Side-chain preferences of a nanobody against a Streptomyces DUF4352 protein

A loop phenylalanine marks the site studied here on the target, a DUF4352 domain-containing protein from Streptomyces. Leucine and tryptophan side chains of the binder, a 116-residue nanobody, gather around its ring. All structures and binding outcomes described here are computed predictions, and none is measured experimentally.

Target sequence: MHNRSIRRTRRTAAALLCAAGLALGATACNEDTAQDAGSSESPAKDKKPTAPASKGSDTGNNGGSGSDQDSGGTGGTDDKAVDADANKTIPLGQKSALTYKRSKKVATLEVAAQSVAKGSQADLSGLRLESEAKSLQPYYVTMTFKNIGDNSLKYPFLNTPTSLRDGKGNGAKTLITSDDAVKSCPGKDPDDFGPGANATICKIFLLPKGETPSVVYYTGDFDKGPVYWKATKD

Starting binder: EVQLVESGGGLVQAGGSLRLFCAASGFTLSNADVAWLRQAPGKRREWVALILPGIGINYADSVKDRFTISRDNAKNTVSLQMNSLKPEDTAIYFCARIDDSNNLLWGQGTQVTVSS

Modelled complex:
Amino acid sequence: MHNRSIRRTRRTAAALLCAAGLALGATACNEDTAQDAGSSESPAKDKKPTAPASKGSDTGNNGGSGSDQDSGGTGGTDDKAVDADANKTIPLGQKSALTYKRSKKVATLEVAAQSVAKGSQADLSGLRLESEAKSLQPYYVTMTFKNIGDNSLKYPFLNTPTSLRDGKGNGAKTLITSDDAVKSCPGKDPDDFGPGANATICKIFLLPKGETPSVVYYTGDFDKGPVYWKATKD
Amino acid sequence: EVQLVESGGGLVQAGGSLRLFCAASGFTLSNADVAWLRQAPGKRREWVALILPGIGINYADSVKDRFTISRDNAKNTVSLQMNSLKPEDTAIYFCARIDDSNNLLWGQGTQVTVSS
């Protein structure tokens, strides 16, 4: 009996490593249209910590400087330390301040997984899906973003780093579509995302029927690790 | 080195056709999620066509029925056949691989110019 030594189905967070100085401008997704080559492979570092499901997420919440109390009113100094929730699991809907870094563009964002909703294959009828994908259960993850720093992002892919995992640790397949192709799950990133801007962006995931979402996670800066949200309210 | 390289761009008159190729080196495209995106001057980079193993193929509405994405595993390439080209299809076209964490590996892009 030959062991099937190698196969890899996409799935579980296999980190992609594109280490290597790119000779040409492997361009970023879309900041300023300049080539920014430097960061297109910065992902890499935090591969596996994918579901510390039981971590007490409120440990980093509201903690520390997070309660500088709004009585100060000093714009920008909100009540939480940036990246305090890195590698932690927090309740669904809870906001997290994190570093967003792609290429040479860096911003400070407040991000939340707002909801995980069960979708319908009927919503996907305008897409050309293979038979296997038609048997899967769609889930719509709605993310919210606010730029709480001083740097603007132009044409960012804010929601691309969002991922979903089921209760067994398996990654959900992402159904990537053109902007707004599925009206029940509008996924367009903003063109300009400057200080104070807000965005609400949906992303479609597919799981086998019978599997349920467990965590959503978002990696703003791969050097810092993802933030995880429970996929359901407790 | 891990790279994606696009080719096949050029100047073509409206109504014409072009075929773009995306070649990978240092890794395989078989069973990879691959997309073509494009960026017109002064606009955001937008998704054009996606080939997602186990899920299917989808297209932006603006290119549906005119563009066809396909994969050749033996040559380790993904291609984009573009028919009935319009001036608004003028852009730099990029190939991207999407990994299991939804990170993108980009090619350098190839220019497509459609003259009226």

Numbering is sequential along each chain and follows no antibody scheme. Initially, binder L37, L104 and W106 meet that phenylalanine, F157, while binder W47, L50 and I98 surround target I176. Each variant is made from and compared with the reference, the best design so far.

1. N102D alters a CDR3 asparagine that hydrogen-bonds to target S163, T174 and the backbone of T162. The replacement is predicted to render the binder far less potent than the reference. No reliable pose emerges, but aspartate's side chain cannot donate hydrogen bonds, which probably undermines this network.

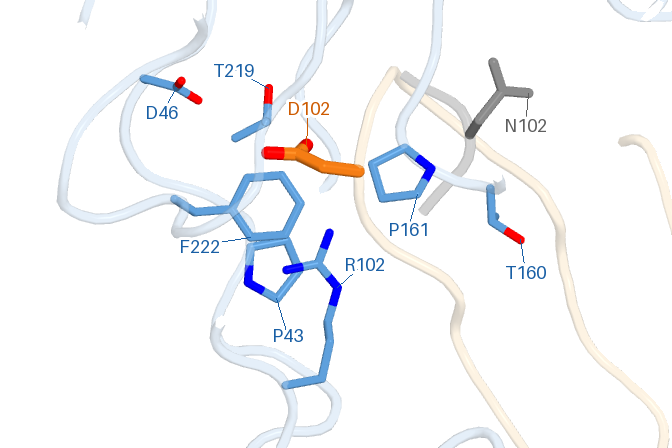
N102D overlaid on the reference pose near target T160, P161 and F222, with the old side chain gray, the new one orange and target residues blue. Each close-up shows one of several predicted models, with close polar atoms joined by dashes; the discussion ignores those that don't recur across predictions.

2. S101G removes a CDR3 side chain at a position that grazes target S163. The variant's predicted affinity sinks far below that of the reference. Its placement is uncertain, and so faint a contact hardly explains the loss; glycine may loosen the loop that presents binder N102.

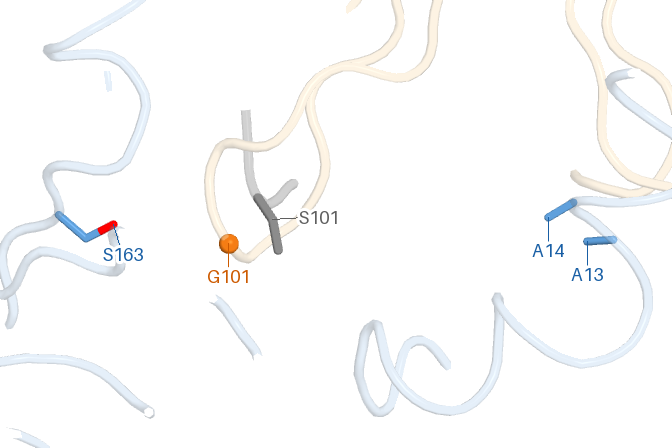
S101G with target A13, A14 and S163.

3. I55F/N58Y changes CDR2. Binder I55 pairs backbones with target E130 and rests against A133, K173 and L206, while binder N58 hydrogen-bonds to the target's I176 backbone. As a result of these replacements, computed affinity decreases sharply. No dependable pose results; the rings may crowd the interface, though neither is tested separately here.

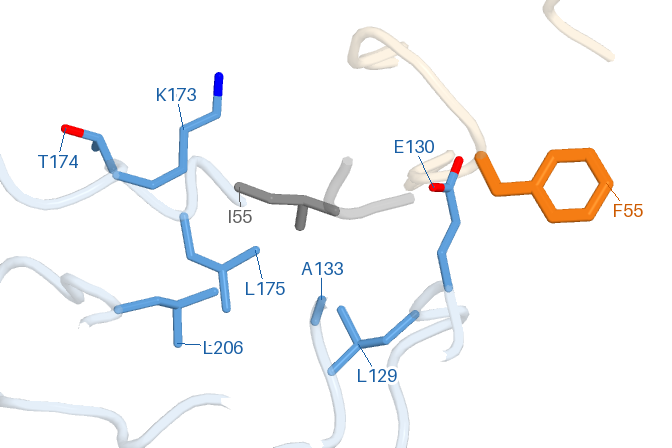
I55F overlaid on the reference pose among target E130, A133, K173 and L206.

4. G56E/N58I replaces a CDR2 glycine that skims target R128, L129 and E130, together with the asparagine bonded to target I176. When introduced, the pair severely impairs predicted binding. The new contacts cannot be established, but a glutamate may fit poorly where glycine lets the chains approach.

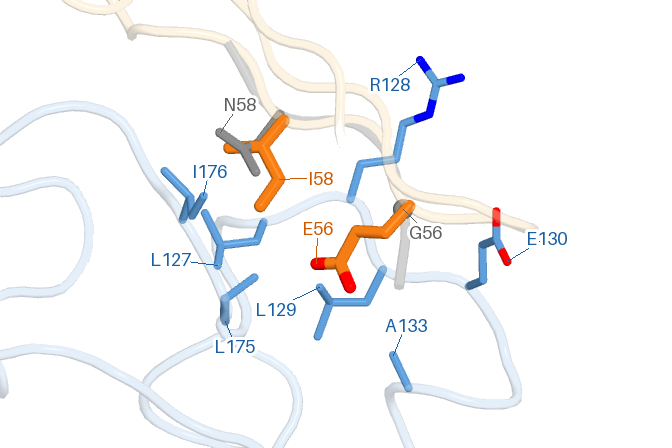
G56E/N58I overlaid on the reference pose beside target R128, E130 and I176.

5. D33N/N102D neutralizes a CDR1 aspartate lacking stable target contact and again replaces the asparagine bonded to target T162, S163 and T174. With both in place, modelled affinity falls, and the starting design remains the reference. The pose is unresolved. The loss is milder than with N102D alone, suggesting that D33N partly compensates.

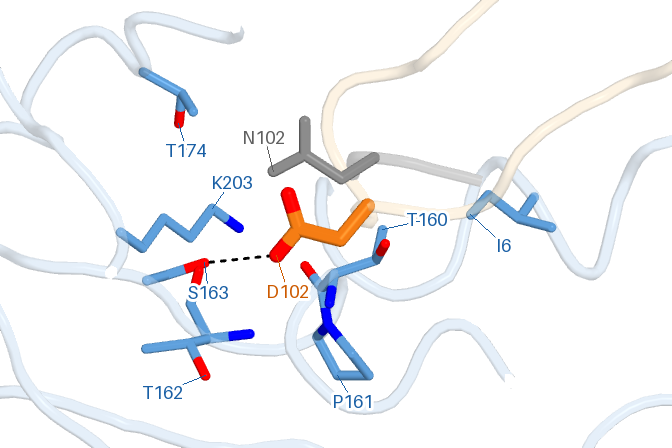
N102D with target T162, S163, T174 and K203.

6. D33Q/N103K changes the same CDR1 aspartate and a CDR3 asparagine lying against target F222. The pair is predicted to make the binder far more potent, and it becomes the reference. In a shifted pose, binder Q33 brushes target T174 and I176, and binder K103 still meets target F222. Removing the negative charge may help, as may laying lysine's long chain against the ring, but their contributions cannot be separated.

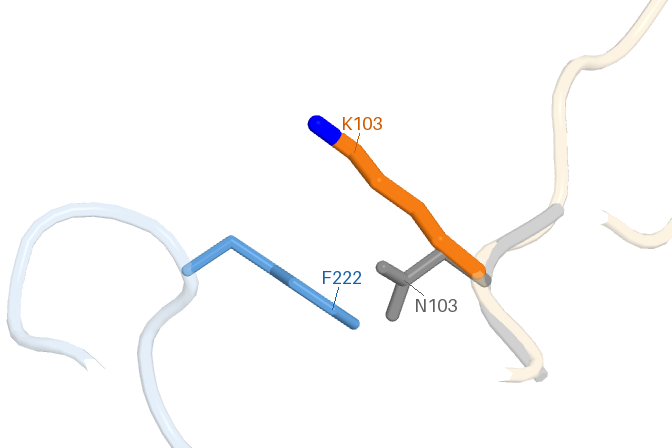
N103K beside target F222, with the old binder overlaid on the new pose.

7. N102S shortens the CDR3 asparagine, which now rests on target P161 and T174 while retaining its hydrogen bonds. Expected affinity drops far below that of the reference. No trustworthy pose is found; serine is polar but probably too short to bridge the same partners.

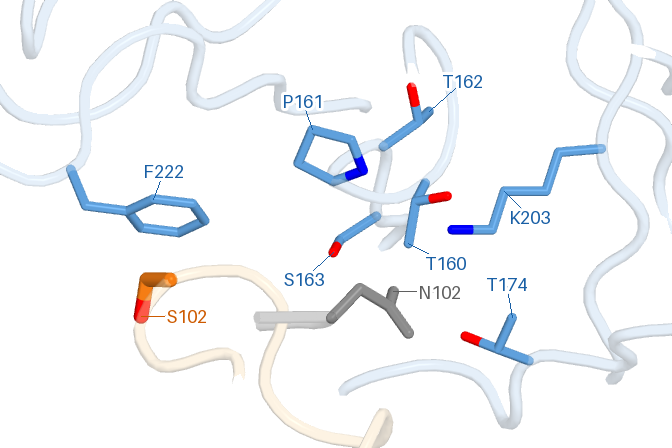
N102S overlaid on the reference pose near target P161, T162, S163 and T174.

8. I55H/K103F replaces the CDR2 isoleucine nestled among target A133, K173, L175 and L206, and the CDR3 lysine on target F222. In consequence, computed affinity decreases greatly. The geometry is undetermined. Histidine may suit this largely aliphatic patch poorly, although the phenylalanine could also be responsible.

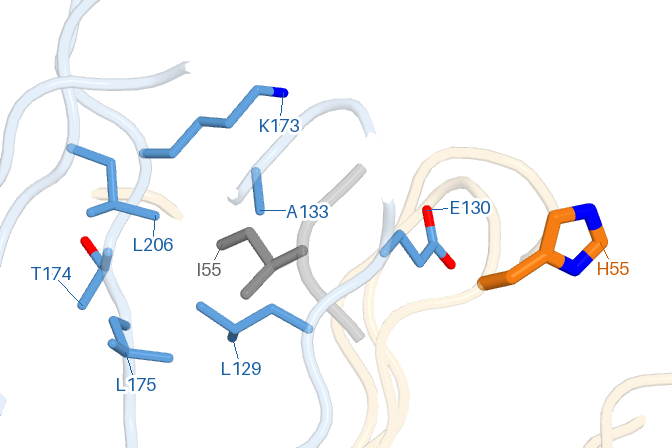
I55H overlaid on the reference pose among target A133, K173, L175 and L206.

9. N58V exchanges the CDR2 amide bonded to the target's I176 backbone for a small hydrophobic group. The replacement improves predicted binding and is carried forward. The pose moves, leaving binder V58 in light contact with target L175, I176 and T177 and bringing binder L52 against target L175. Better nonpolar packing nearby seems to outweigh the lost hydrogen bond.

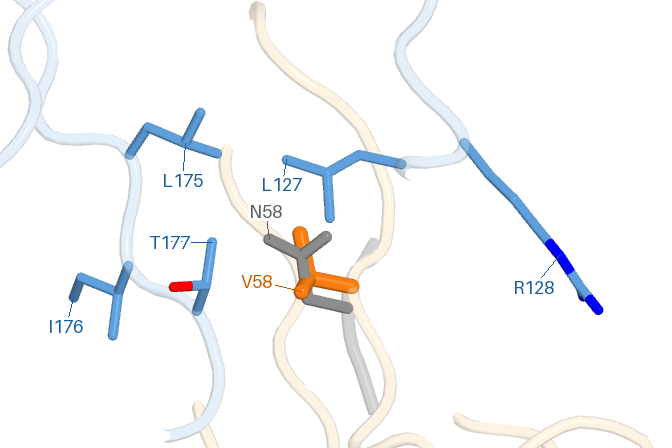
N58V with target L175, I176 and T177.

10. G54R adds a long cationic side chain where CDR2 glances off target E130, A133 and K173. With arginine here, modelled affinity falls. Binder R54 forms a salt bridge with target E132 but approaches the positive K173. As the pose shifts, binder W106 gains target A37, and binder I55 loses target L175. Repulsion and lost packing may cost more than the bridge provides.

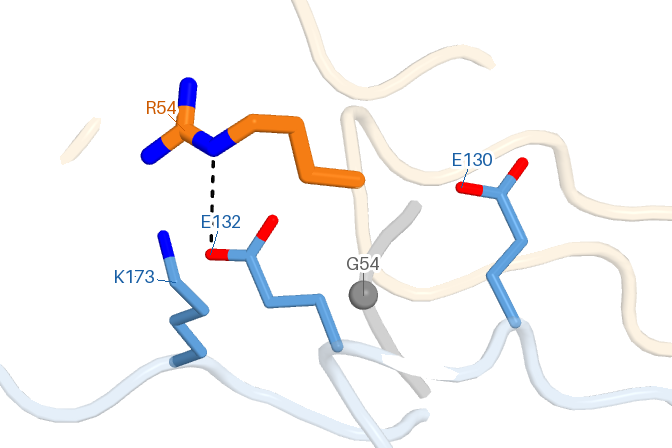
G54R with target E130, E132 and K173.

11. N102F substitutes a ring for the CDR3 amide that touches target P161 and bonds to T162, S163 and T174. It is expected to leave the binder much less potent than the reference. The ring lies on target T174 without those bonds, and the displaced binder loses contacts from its R45, L52 and L104 to target F157, L175 and T160, respectively. Hydrophobic bulk apparently cannot replace the polar network.

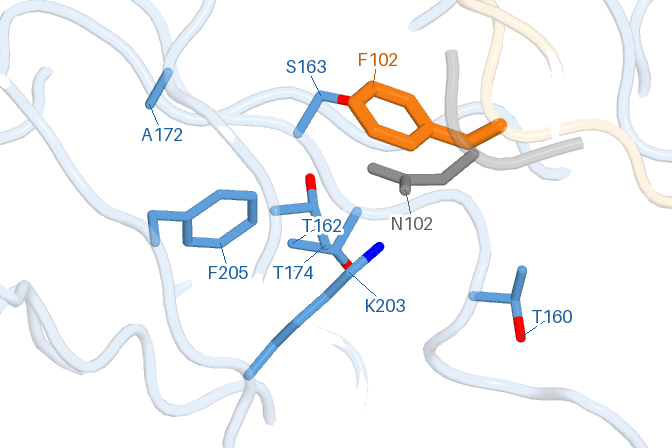
N102F with target T162, S163 and T174.

12. P53D/I55R places charges in CDR2, at a proline grazing target K173 and the isoleucine against target A133, K173, L175 and L206. Predicted affinity sinks far beneath that of the reference. No pose is convincing. Arginine may disrupt the nonpolar packing, though the proline replacement could contribute.

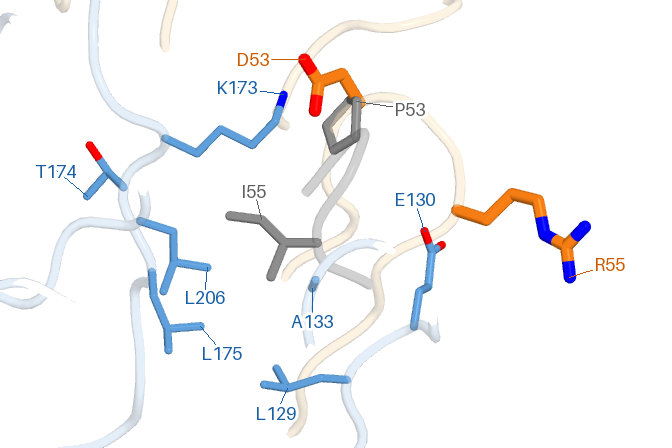
P53D/I55R overlaid on the reference pose near target A133, K173, L175 and L206.

13. S101D/L104F changes a CDR3 serine lightly touching target P161, S163, Y217 and F222, and a leucine resting on target T160. Computed affinity holds, and the reference is unchanged. Binder D101 hydrogen-bonds to target Y217 and, through its backbone, to S163. Binder F104 keeps target T160 and uses its own backbone to bond to target S39. The pose shift separates binder W47 from target F157 and binder L52 from target L175, perhaps cancelling these gains.

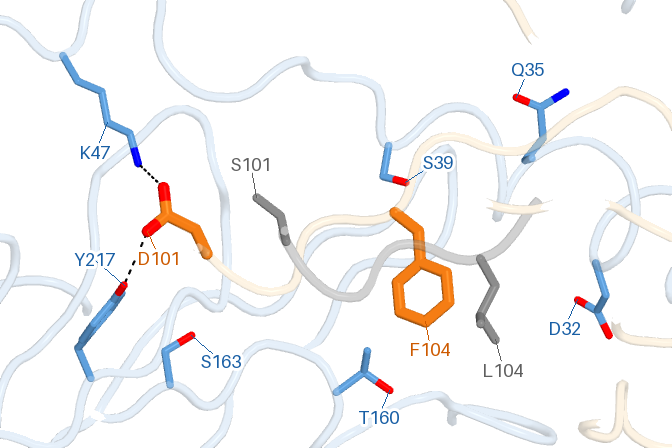
S101D/L104F with target S39, T160, S163 and Y217.

14. Q33N/P53Y shortens the CDR1 glutamine that skims target T174 and replaces the CDR2 proline beside target K173. Together they improve predicted binding, giving a new reference. Binder N33 has no persistent contact and Y53 only brushes target K173, but the adjusted pose lets binder S101 hydrogen-bond to target Y217. The benefit may be indirect and cannot be assigned to either replacement.

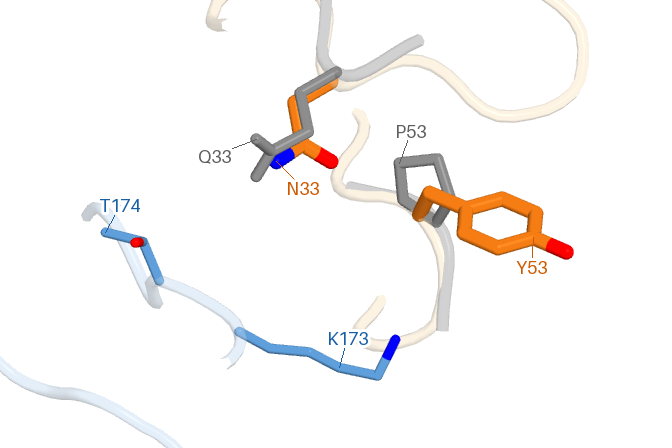
Q33N/P53Y with target K173 and T174.

15. Y53W enlarges the CDR2 ring at the edge of target K173. With tryptophan installed, expected affinity falls steeply. The binder cannot be placed reliably, and tyrosine's marginal contact does not explain the loss; the larger ring may distort the loop.

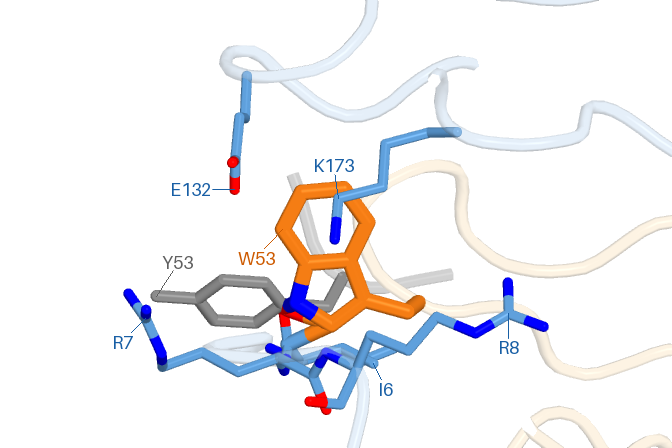
Y53W with target R7, E132 and K173.

16. L52I/N102D alters the CDR2 leucine on target L175 and the CDR3 asparagine bonded to target T162, S163 and T174. The pair is predicted to render the binder far less potent than the reference. No settled pose emerges. Losing the amide could suffice, as variant 1 suggests, so the effect of L52I remains unknown.

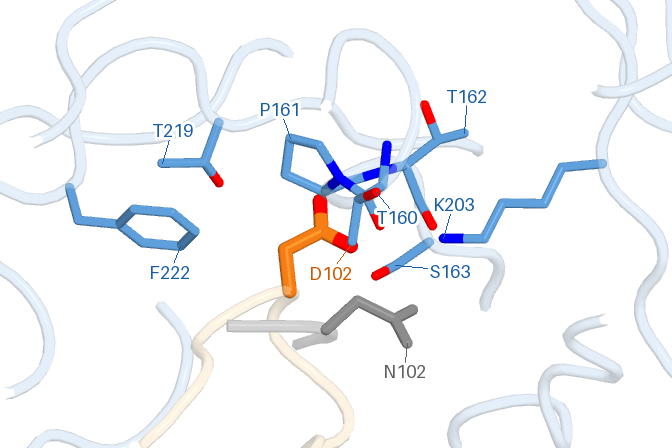
N102D overlaid on the reference pose near target P161, T162 and S163.

17. V58Y enlarges the CDR2 valine, which now sits against target T177. The variant's modelled affinity drops below that of the reference. Tyrosine reaches target L127 and L175 as well as T177, but the pose moves, suggesting that accommodating the ring compromises the overall fit.

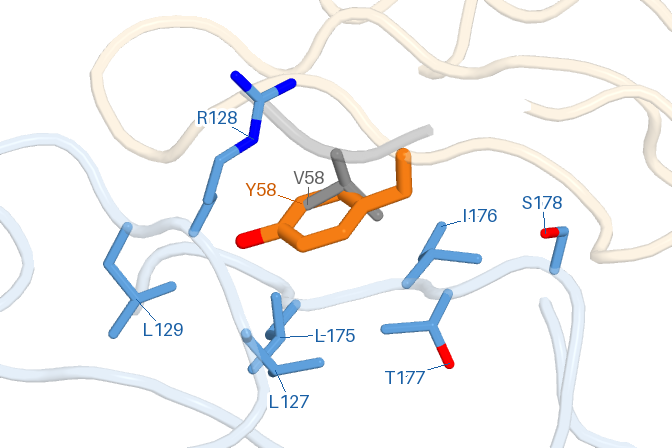
V58Y with target L127, L175 and T177.

The best design is variant 14, which carries D33N/P53Y/N58V/N103K relative to the start. It is predicted to bind far better than the starting binder, with a confidently modelled interface.

Final binder: EVQLVESGGGLVQAGGSLRLFCAASGFTLSNANVAWLRQAPGKRREWVALILYGIGIVYADSVKDRFTISRDNAKNTVSLQMNSLKPEDTAIYFCARIDDSNKLLWGQGTQVTVSS

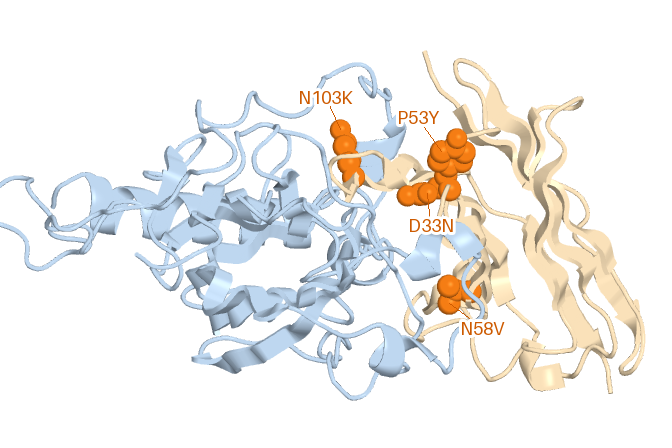
The final complex, with the target pale blue, the binder pale orange and side chains that differ from the start as orange spheres.

The predictions favor a hydrophobic binder surface joined to a precise polar anchor. Binder L37, R45, W47 and W106 cover target F157, and binder W47, L50, L52 and I98 cover the target's L175–I176 segment. Binder I55 adds backbone pairing and aliphatic packing, while binder R44 and D100 form salt bridges with target D191 and K48. The anchor is binder N102, whose amide suits target T162, S163 and T174 as aspartate, serine and phenylalanine do not.

Elsewhere in the binder, the predictions favor a compact valine at 58 and, on evidence from paired replacements, a neutral amide at 33, tyrosine at 53 and lysine at 103. They disfavor glycine at 101, arginine at 54, tryptophan at 53 and tyrosine at 58. Aromatic or charged residues at 55 also appear unfavorable, although each is tested only alongside another replacement.